Scientist: The target is an LpdD-like chaperone-like domain-containing protein from Bacillota.

Target sequence: MNSIRERVGTGKYVVEGFAIWCGEALNITIGGGEKYHIGAVGIAIPSSLKGENKRSATTSVLCIQEHKEDEYARYAAKHLATALDCVVTVSIGIHIDDVSKEDIEVLSNNFKEIIDKFEKSLSSRTKSKSSLSYF

Starting binder: QLSLYFNSGNMNKEEVIKRAKAFAKDIKADKKTKSFIKLALTKIRTEIKKIPESVLADKDDFEFYLTEAFFFLGRVSQLAKQKNYDEAIRIIN

A model of the two together, with the target as the first chain:
Amino acid sequence: MNSIRERVGTGKYVVEGFAIWCGEALNITIGGGEKYHIGAVGIAIPSSLKGENKRSATTSVLCIQEHKEDEYARYAAKHLATALDCVVTVSIGIHIDDVSKEDIEVLSNNFKEIIDKFEKSLSSRTKSKSSLSYF
Amino acid sequence: QLSLYFNSGNMNKEEVIKRAKAFAKDIKADKKTKSFIKLALTKIRTEIKKIPESVLADKDDFEFYLTEAFFFLGRVSQLAKQKNYDEAIRIIN
């Protein structure tokens, strides 16, 4: 079973994940901070636009914990499904006890970075010209 | 659905910009970094205008683009705090 690991940051700011190809679909687990867990799960299903370089994806999210991880699960699944043109499932758990706004900022930036790393490393199997991003 | 709490408001371009401004105000930064964040907000306004309102009326897309705006602000803030002003300017332009 083909798999890829990515890691960003150190100490309590670490974000790391493991992605496994299940046929043409992806299962991705992302953990981080001081205590790994599953706080939210997302699945995104890509939809193709005929004759265009823009793909979209429809996402469903189940939140097991507080709100932040559901937004991150939606982002990760939707972004990667669009970019890689495949079904993507993501489980995410990132936790710091007594987290500050500064801690959240660092973790959020590291989370965005690990998603960009996964996009690069996973796209070696699938080429994509589509992105939903405007930034 | 347990995660629906934050979806009680409008879903349009103005709401994306409003929430991006609120997020930007919460970033603790020095004066110079705040000036880059302000430029990033201007970029967000420009790019959000390009997104059809019908797209933002969908909850899934609205939350995705809102999260994209938050990550953009965070990235600009990070670069400015690291004194990597050239890269901050590049991604804003």

The structures here are models, so every effect on binding is a prediction, not a measurement.

The first trial makes G74->I and Q78->L in binder helix 4. G74's backbone hydrogen-bonds to target N109, and Q78 rests against that same residue. What happens?

Colleague: The variant ranks far lower, with no reliable placement on the target. Two greasy side chains may suit this polar spot poorly, but their effects can't be separated. The starting design remains the parent.

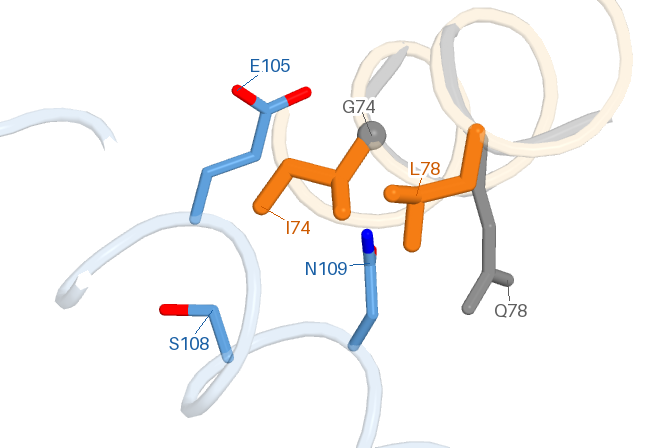
Binder G74->I and Q78->L overlaid on the parent's pose near target E105, S108 and N109, with old side chains gray, new ones orange and target residues blue. Here and below, any dashes link polar atoms that lie close in one sampled model; some don't hold up in repeat predictions, and the text doesn't count them.

Scientist: What about T67->M and R75->K, also in helix 4? T67 touches target Y75, while R75 only grazes target N109.

Colleague: The modelled interface improves, and this becomes the parent. M67 reaches target E71 and Y72 as well as Y75, while K75 stays peripheral. Methionine's flexible length may suit those aromatic rings, though neither mutation is tested alone.

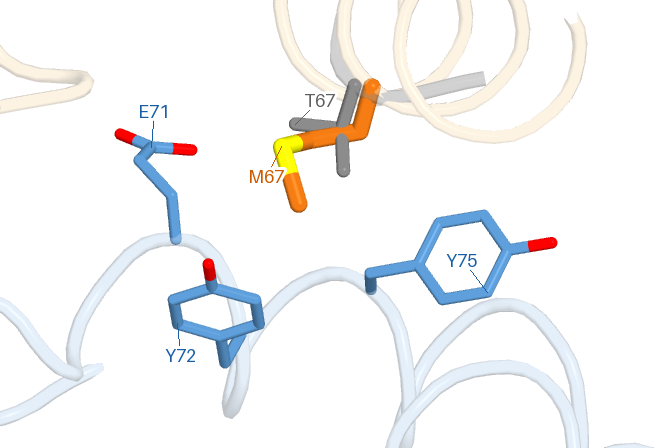
Binder T67->M with target E71, Y72 and Y75.

Scientist: Next come Q1->N, at a terminus that brushes target I104, and G74->I again, beside target N109.

Colleague: This is expected to be a stronger binder, so both mutations carry forward. N1 makes only glancing contacts, but I74 packs against target E105 and N109, perhaps filling space glycine leaves empty. That casts suspicion on Q78->L earlier, although the background differs.

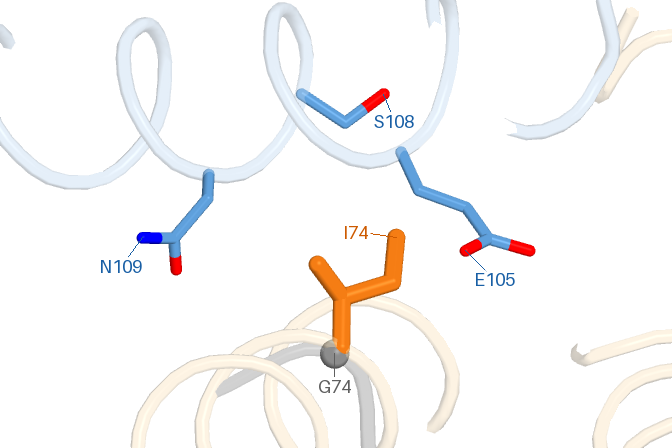
Binder G74->I with target E105, S108 and N109.

Scientist: And M67->T with I74->G? M67 lies against target E71, Y72 and Y75, and I74 against target E105 and N109.

Colleague: Reverting both is computed to be highly unfavorable. T67 keeps only target Y75, and G74 regains its backbone hydrogen bond. Polar contacts return elsewhere but apparently don't compensate for the lost packing. The parent stands.

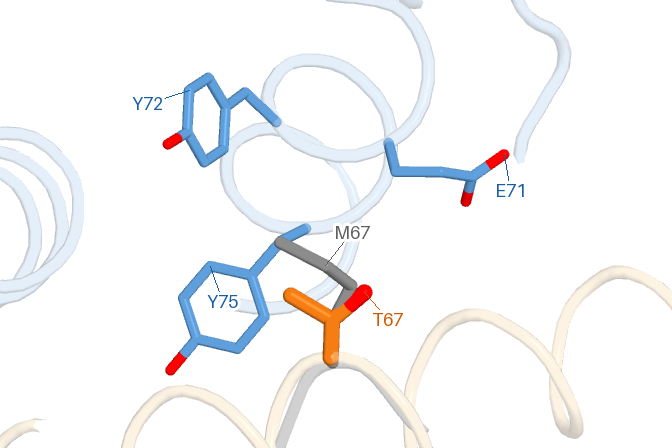
Binder M67->T with target E71, Y72 and Y75.

Scientist: Take K28->Y and D61->I. Loop residue K28 skims target E102, and D61, in helix 4, forms a salt bridge with target K78.

Colleague: The pair is predicted to diminish binding sharply, leaving no dependable pose. Isoleucine can't pair with lysine's charge, which may be part of the cost.

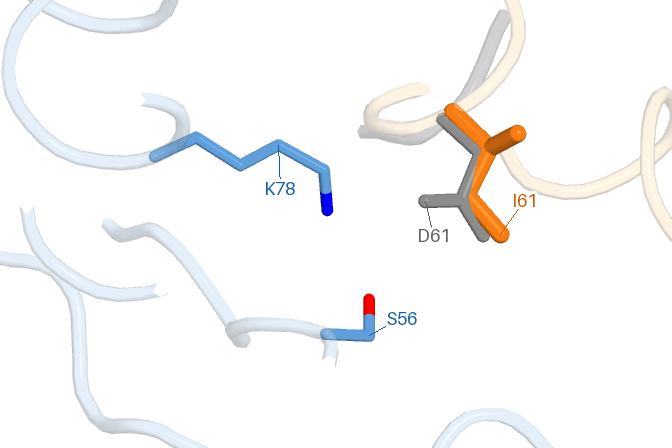
Binder D61->I overlaid on the parent's pose near target S56 and K78.

Scientist: How about D60->T and A69->Y in helix 4? D60 hydrogen-bonds to target T59 and forms salt bridges with target R74 and K78. A69 scarcely meets target F135.

Colleague: The modelled interface deteriorates badly. T60 merely touches target R74. Y69 packs against target F135, but binder I44, K50 and I51 lose their contacts with the target's tail. Either the missing charge or the added bulk could be responsible.

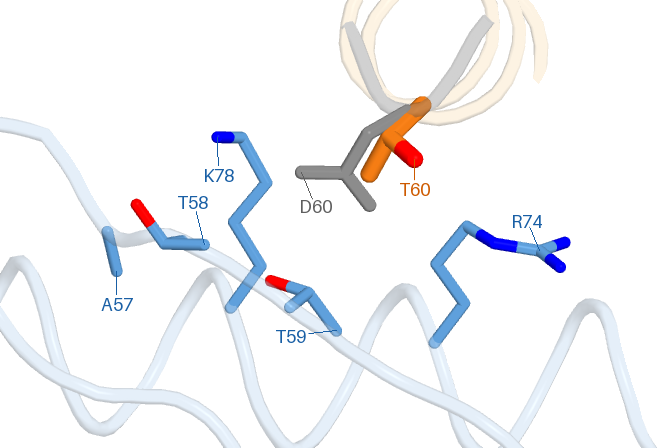
Binder D60->T with target A57, T58, T59, R74 and K78.

Scientist: Now S3->D and E68->K. Loop residue S3 grazes target K68. Binder E68, in helix 4, hydrogen-bonds to target Y75 and S133 and touches F135.

Colleague: That ranks much lower. The new lysine retains only target F135, and D3 sits near the like charge of target E71. Lost hydrogen bonds and repulsion may both contribute.

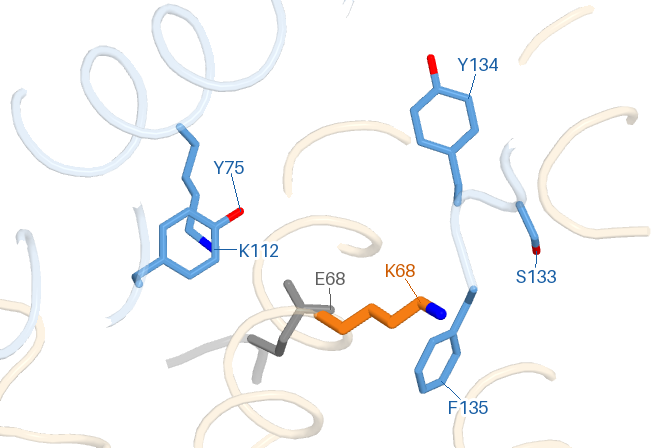
Binder E68->K with target Y75, K112, S133, Y134 and F135.

Scientist: What of L2->S and E47->N? L2 leans on target Y72, and E47, in helix 2, on target Y134 and F135.

Colleague: Predicted binding is about the same, so the parent stays. S2 loses steady contact, while N47 keeps both rings and hydrogen-bonds to the backbone of target Y134. Neither original side chain looks essential.

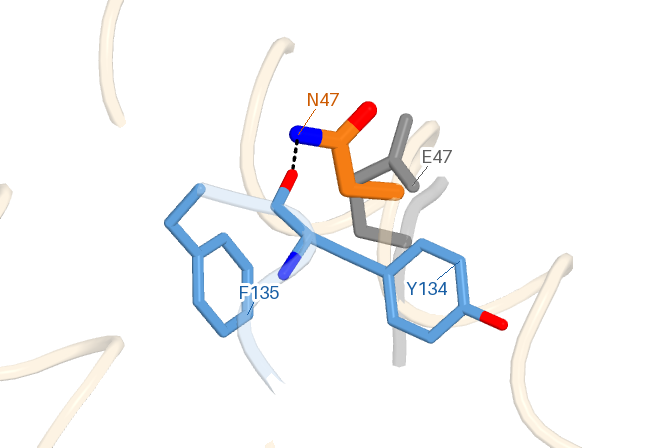
Binder E47->N with target Y134 and F135.

Scientist: Suppose D60->Y accompanies M67->N. D60 engages target T59, R74 and K78, and M67 covers target E71, Y72 and Y75.

Colleague: A much weaker binder is expected, with no trustworthy pose. Tyrosine is bulky and uncharged, and asparagine short and polar, so both sites plausibly suffer.

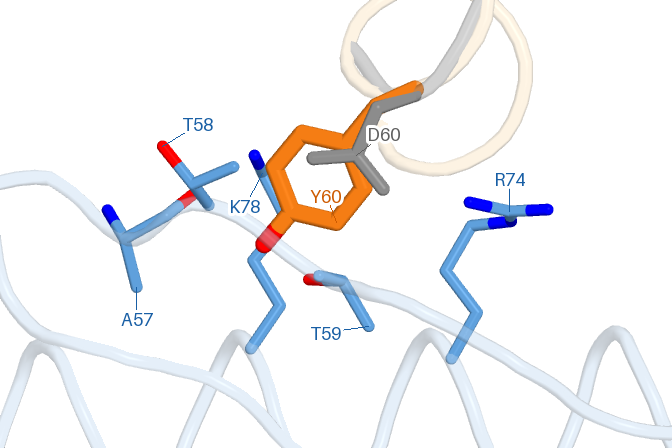
Binder D60->Y overlaid on the parent's pose near target A57, T58, T59, R74 and K78.

Scientist: Then E68->V and F71->D? E68 bonds to target Y75 and S133. Binder F71, in helix 4, nestles among target Y72, Y75, S108, F111 and K112.

Colleague: These are computed to be strongly unfavorable, and the binder's placement becomes uncertain. Valine can't make those hydrogen bonds, and aspartate would put a charge in a largely aromatic pocket.

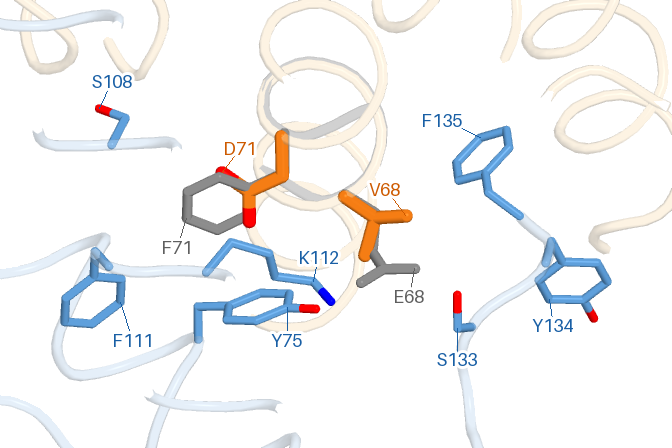
Binder E68->V and F71->D overlaid on the parent's pose near target Y75, S108, F111, K112 and S133 through F135.

Scientist: Consider Y65->L and M67->S. Y65, in helix 4, packs against target L132 and Y134 and hydrogen-bonds to L132's backbone. M67 spans target E71, Y72 and Y75.

Colleague: The ranking hardly moves, and the parent is kept. L65 contacts target Y134 and F135, while S67 touches only target Y75. Binder F64 and E68 gain contacts with target Y134, possibly offsetting the losses. So methionine isn't indispensable.

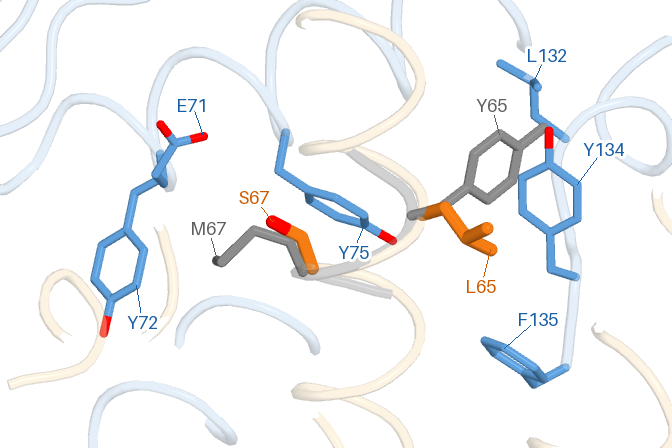
Binder Y65->L and M67->S with target E71, Y72, Y75, L132, Y134 and F135.

Scientist: And D61->P with I74->E? D61 pairs with target K78, and I74 rests on target E105 and N109.

Colleague: They are predicted to diminish binding greatly, and no convincing pose emerges. Proline removes the salt bridge and may disturb the helix, while glutamate could repel target E105.

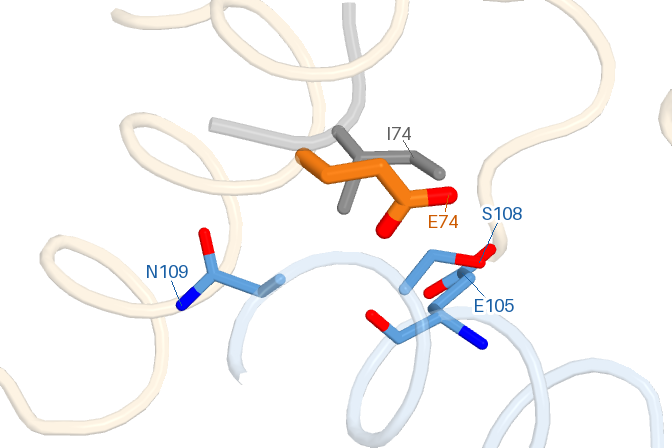
Binder I74->E with target E105, S108 and N109.

Scientist: How do F23->D and Y65->S fare? F23, in helix 1, lightly touches target K101, while Y65 lies against target L132 and Y134.

Colleague: They rank far below the parent, without a settled pose. Serine may be too small where leucine sufficed, though replacing F23 with a charge could also unsettle the binder's fold.

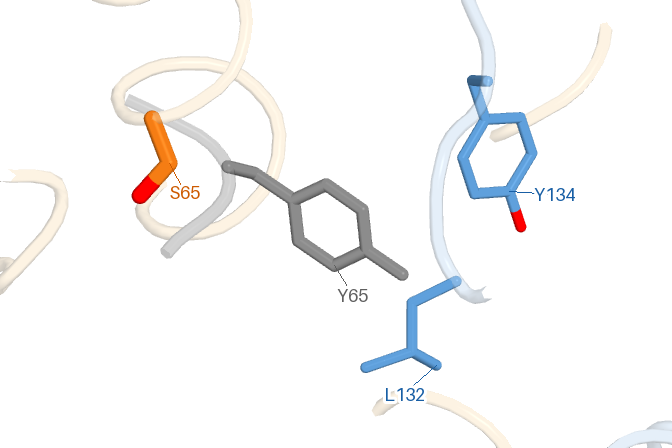
Binder Y65->S overlaid on the parent's pose near target L132 and Y134.

Scientist: What about I48->L and I51->L? I48, in helix 2, brushes target F135, and I51, in the following loop, contacts target Y134.

Colleague: The modelled interface is about as good, and the parent stays. Neither leucine holds a steady contact, suggesting this edge contributes little.

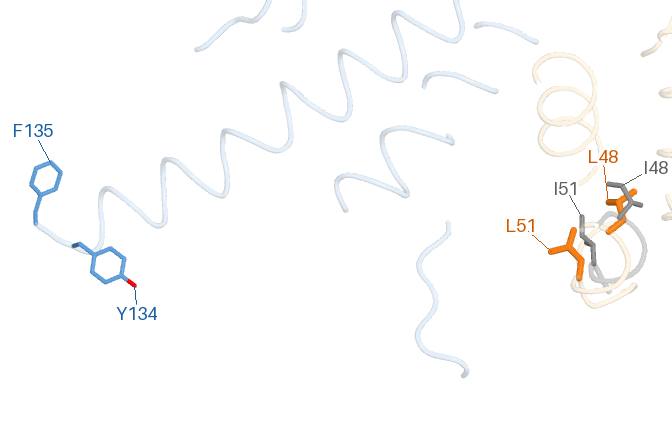
Binder I48->L and I51->L with target Y134 and F135.

Scientist: Next are P52->N and F71->Q. Loop residue P52 grazes target E52, and F71 fills the pocket lined by target Y72, Y75 and F111.

Colleague: This is expected to be a far weaker binder, with no credible placement. Even an uncharged polar residue may be a poor substitute for that ring, although losing proline could matter too.

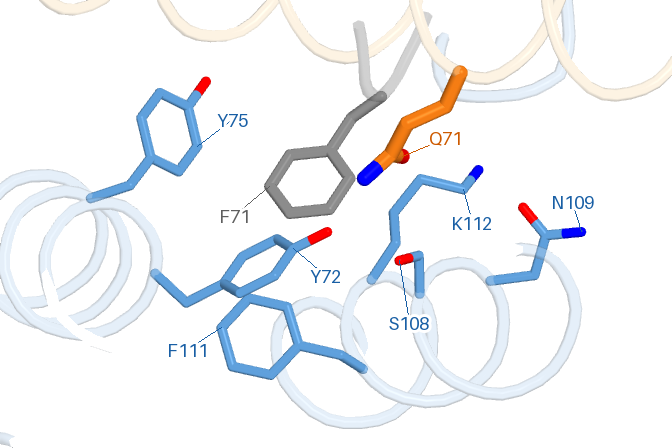
Binder F71->Q with target Y72, Y75, S108, N109, F111 and K112.

Scientist: And F6->L with D60->P? Loop residue F6 touches target E71, while D60 links target T59, R74 and K78.

Colleague: It ranks lower. L6 preserves its contact, but P60 hardly reaches target K78. Losing aspartate's hydrogen bonds and salt bridges is the likelier cause.

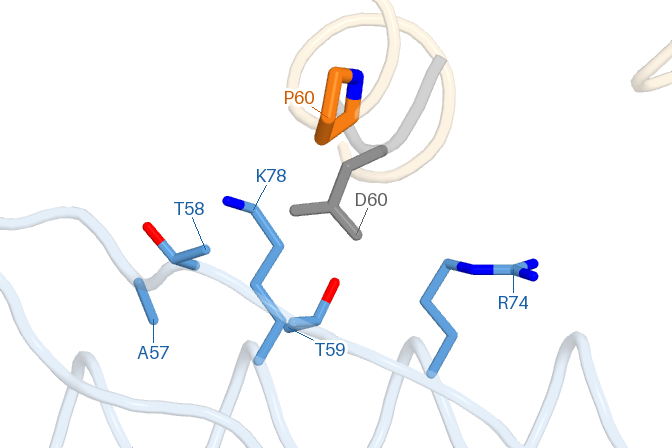
Binder D60->P with target A57, T58, T59, R74 and K78.

Scientist: What if Y5->D joins F71->D? Loop residue Y5 skims target K101, and F71 sits in the target's aromatic pocket.

Colleague: The modelled interface deteriorates severely, and the pose is again uncertain. Every variant replacing F71 shares this result, which implicates the ring, though each carries another mutation.

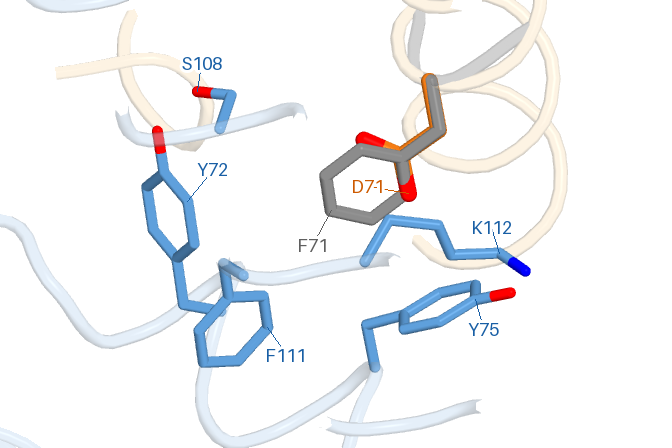
Binder F71->D overlaid on the parent's pose near target Y72, Y75, S108, F111 and K112.

Scientist: Which design is best overall?

Colleague: The parent from the third trial, carrying Q1->N, T67->M, G74->I and R75->K. It ranks far above the start, with a confidently modelled interface.

Final binder: NLSLYFNSGNMNKEEVIKRAKAFAKDIKADKKTKSFIKLALTKIRTEIKKIPESVLADKDDFEFYLMEAFFFLIKVSQLAKQKNYDEAIRIIN

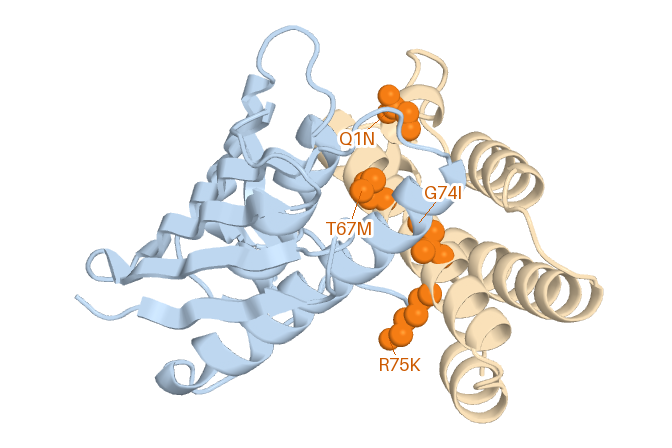
The final complex, with the target pale blue, the binder pale orange and side chains differing from the start as orange spheres.

Scientist: So what does this target want from a binder?

Colleague: The predictions favor an interface carried by helix 4, though paired mutations make each assignment an inference. Keep aromatic F71 among target Y72, Y75 and F111. Keep acidic D60 and D61 at the target's basic R74 and K78 patch, and E68 hydrogen-bonding to target Y75 and S133.

On the binder, position 74 suits isoleucine, 65 seems to need a sizeable hydrophobic side chain, and 67 suits methionine, although serine is tolerated alongside L65. Positions 2, 47, 48 and 51 appear more forgiving. Be wary of leucine at 78, and avoid polar residues at 71, lost charges at 60 and 61, lysine or valine at 68, and new acids facing target E71 or E105.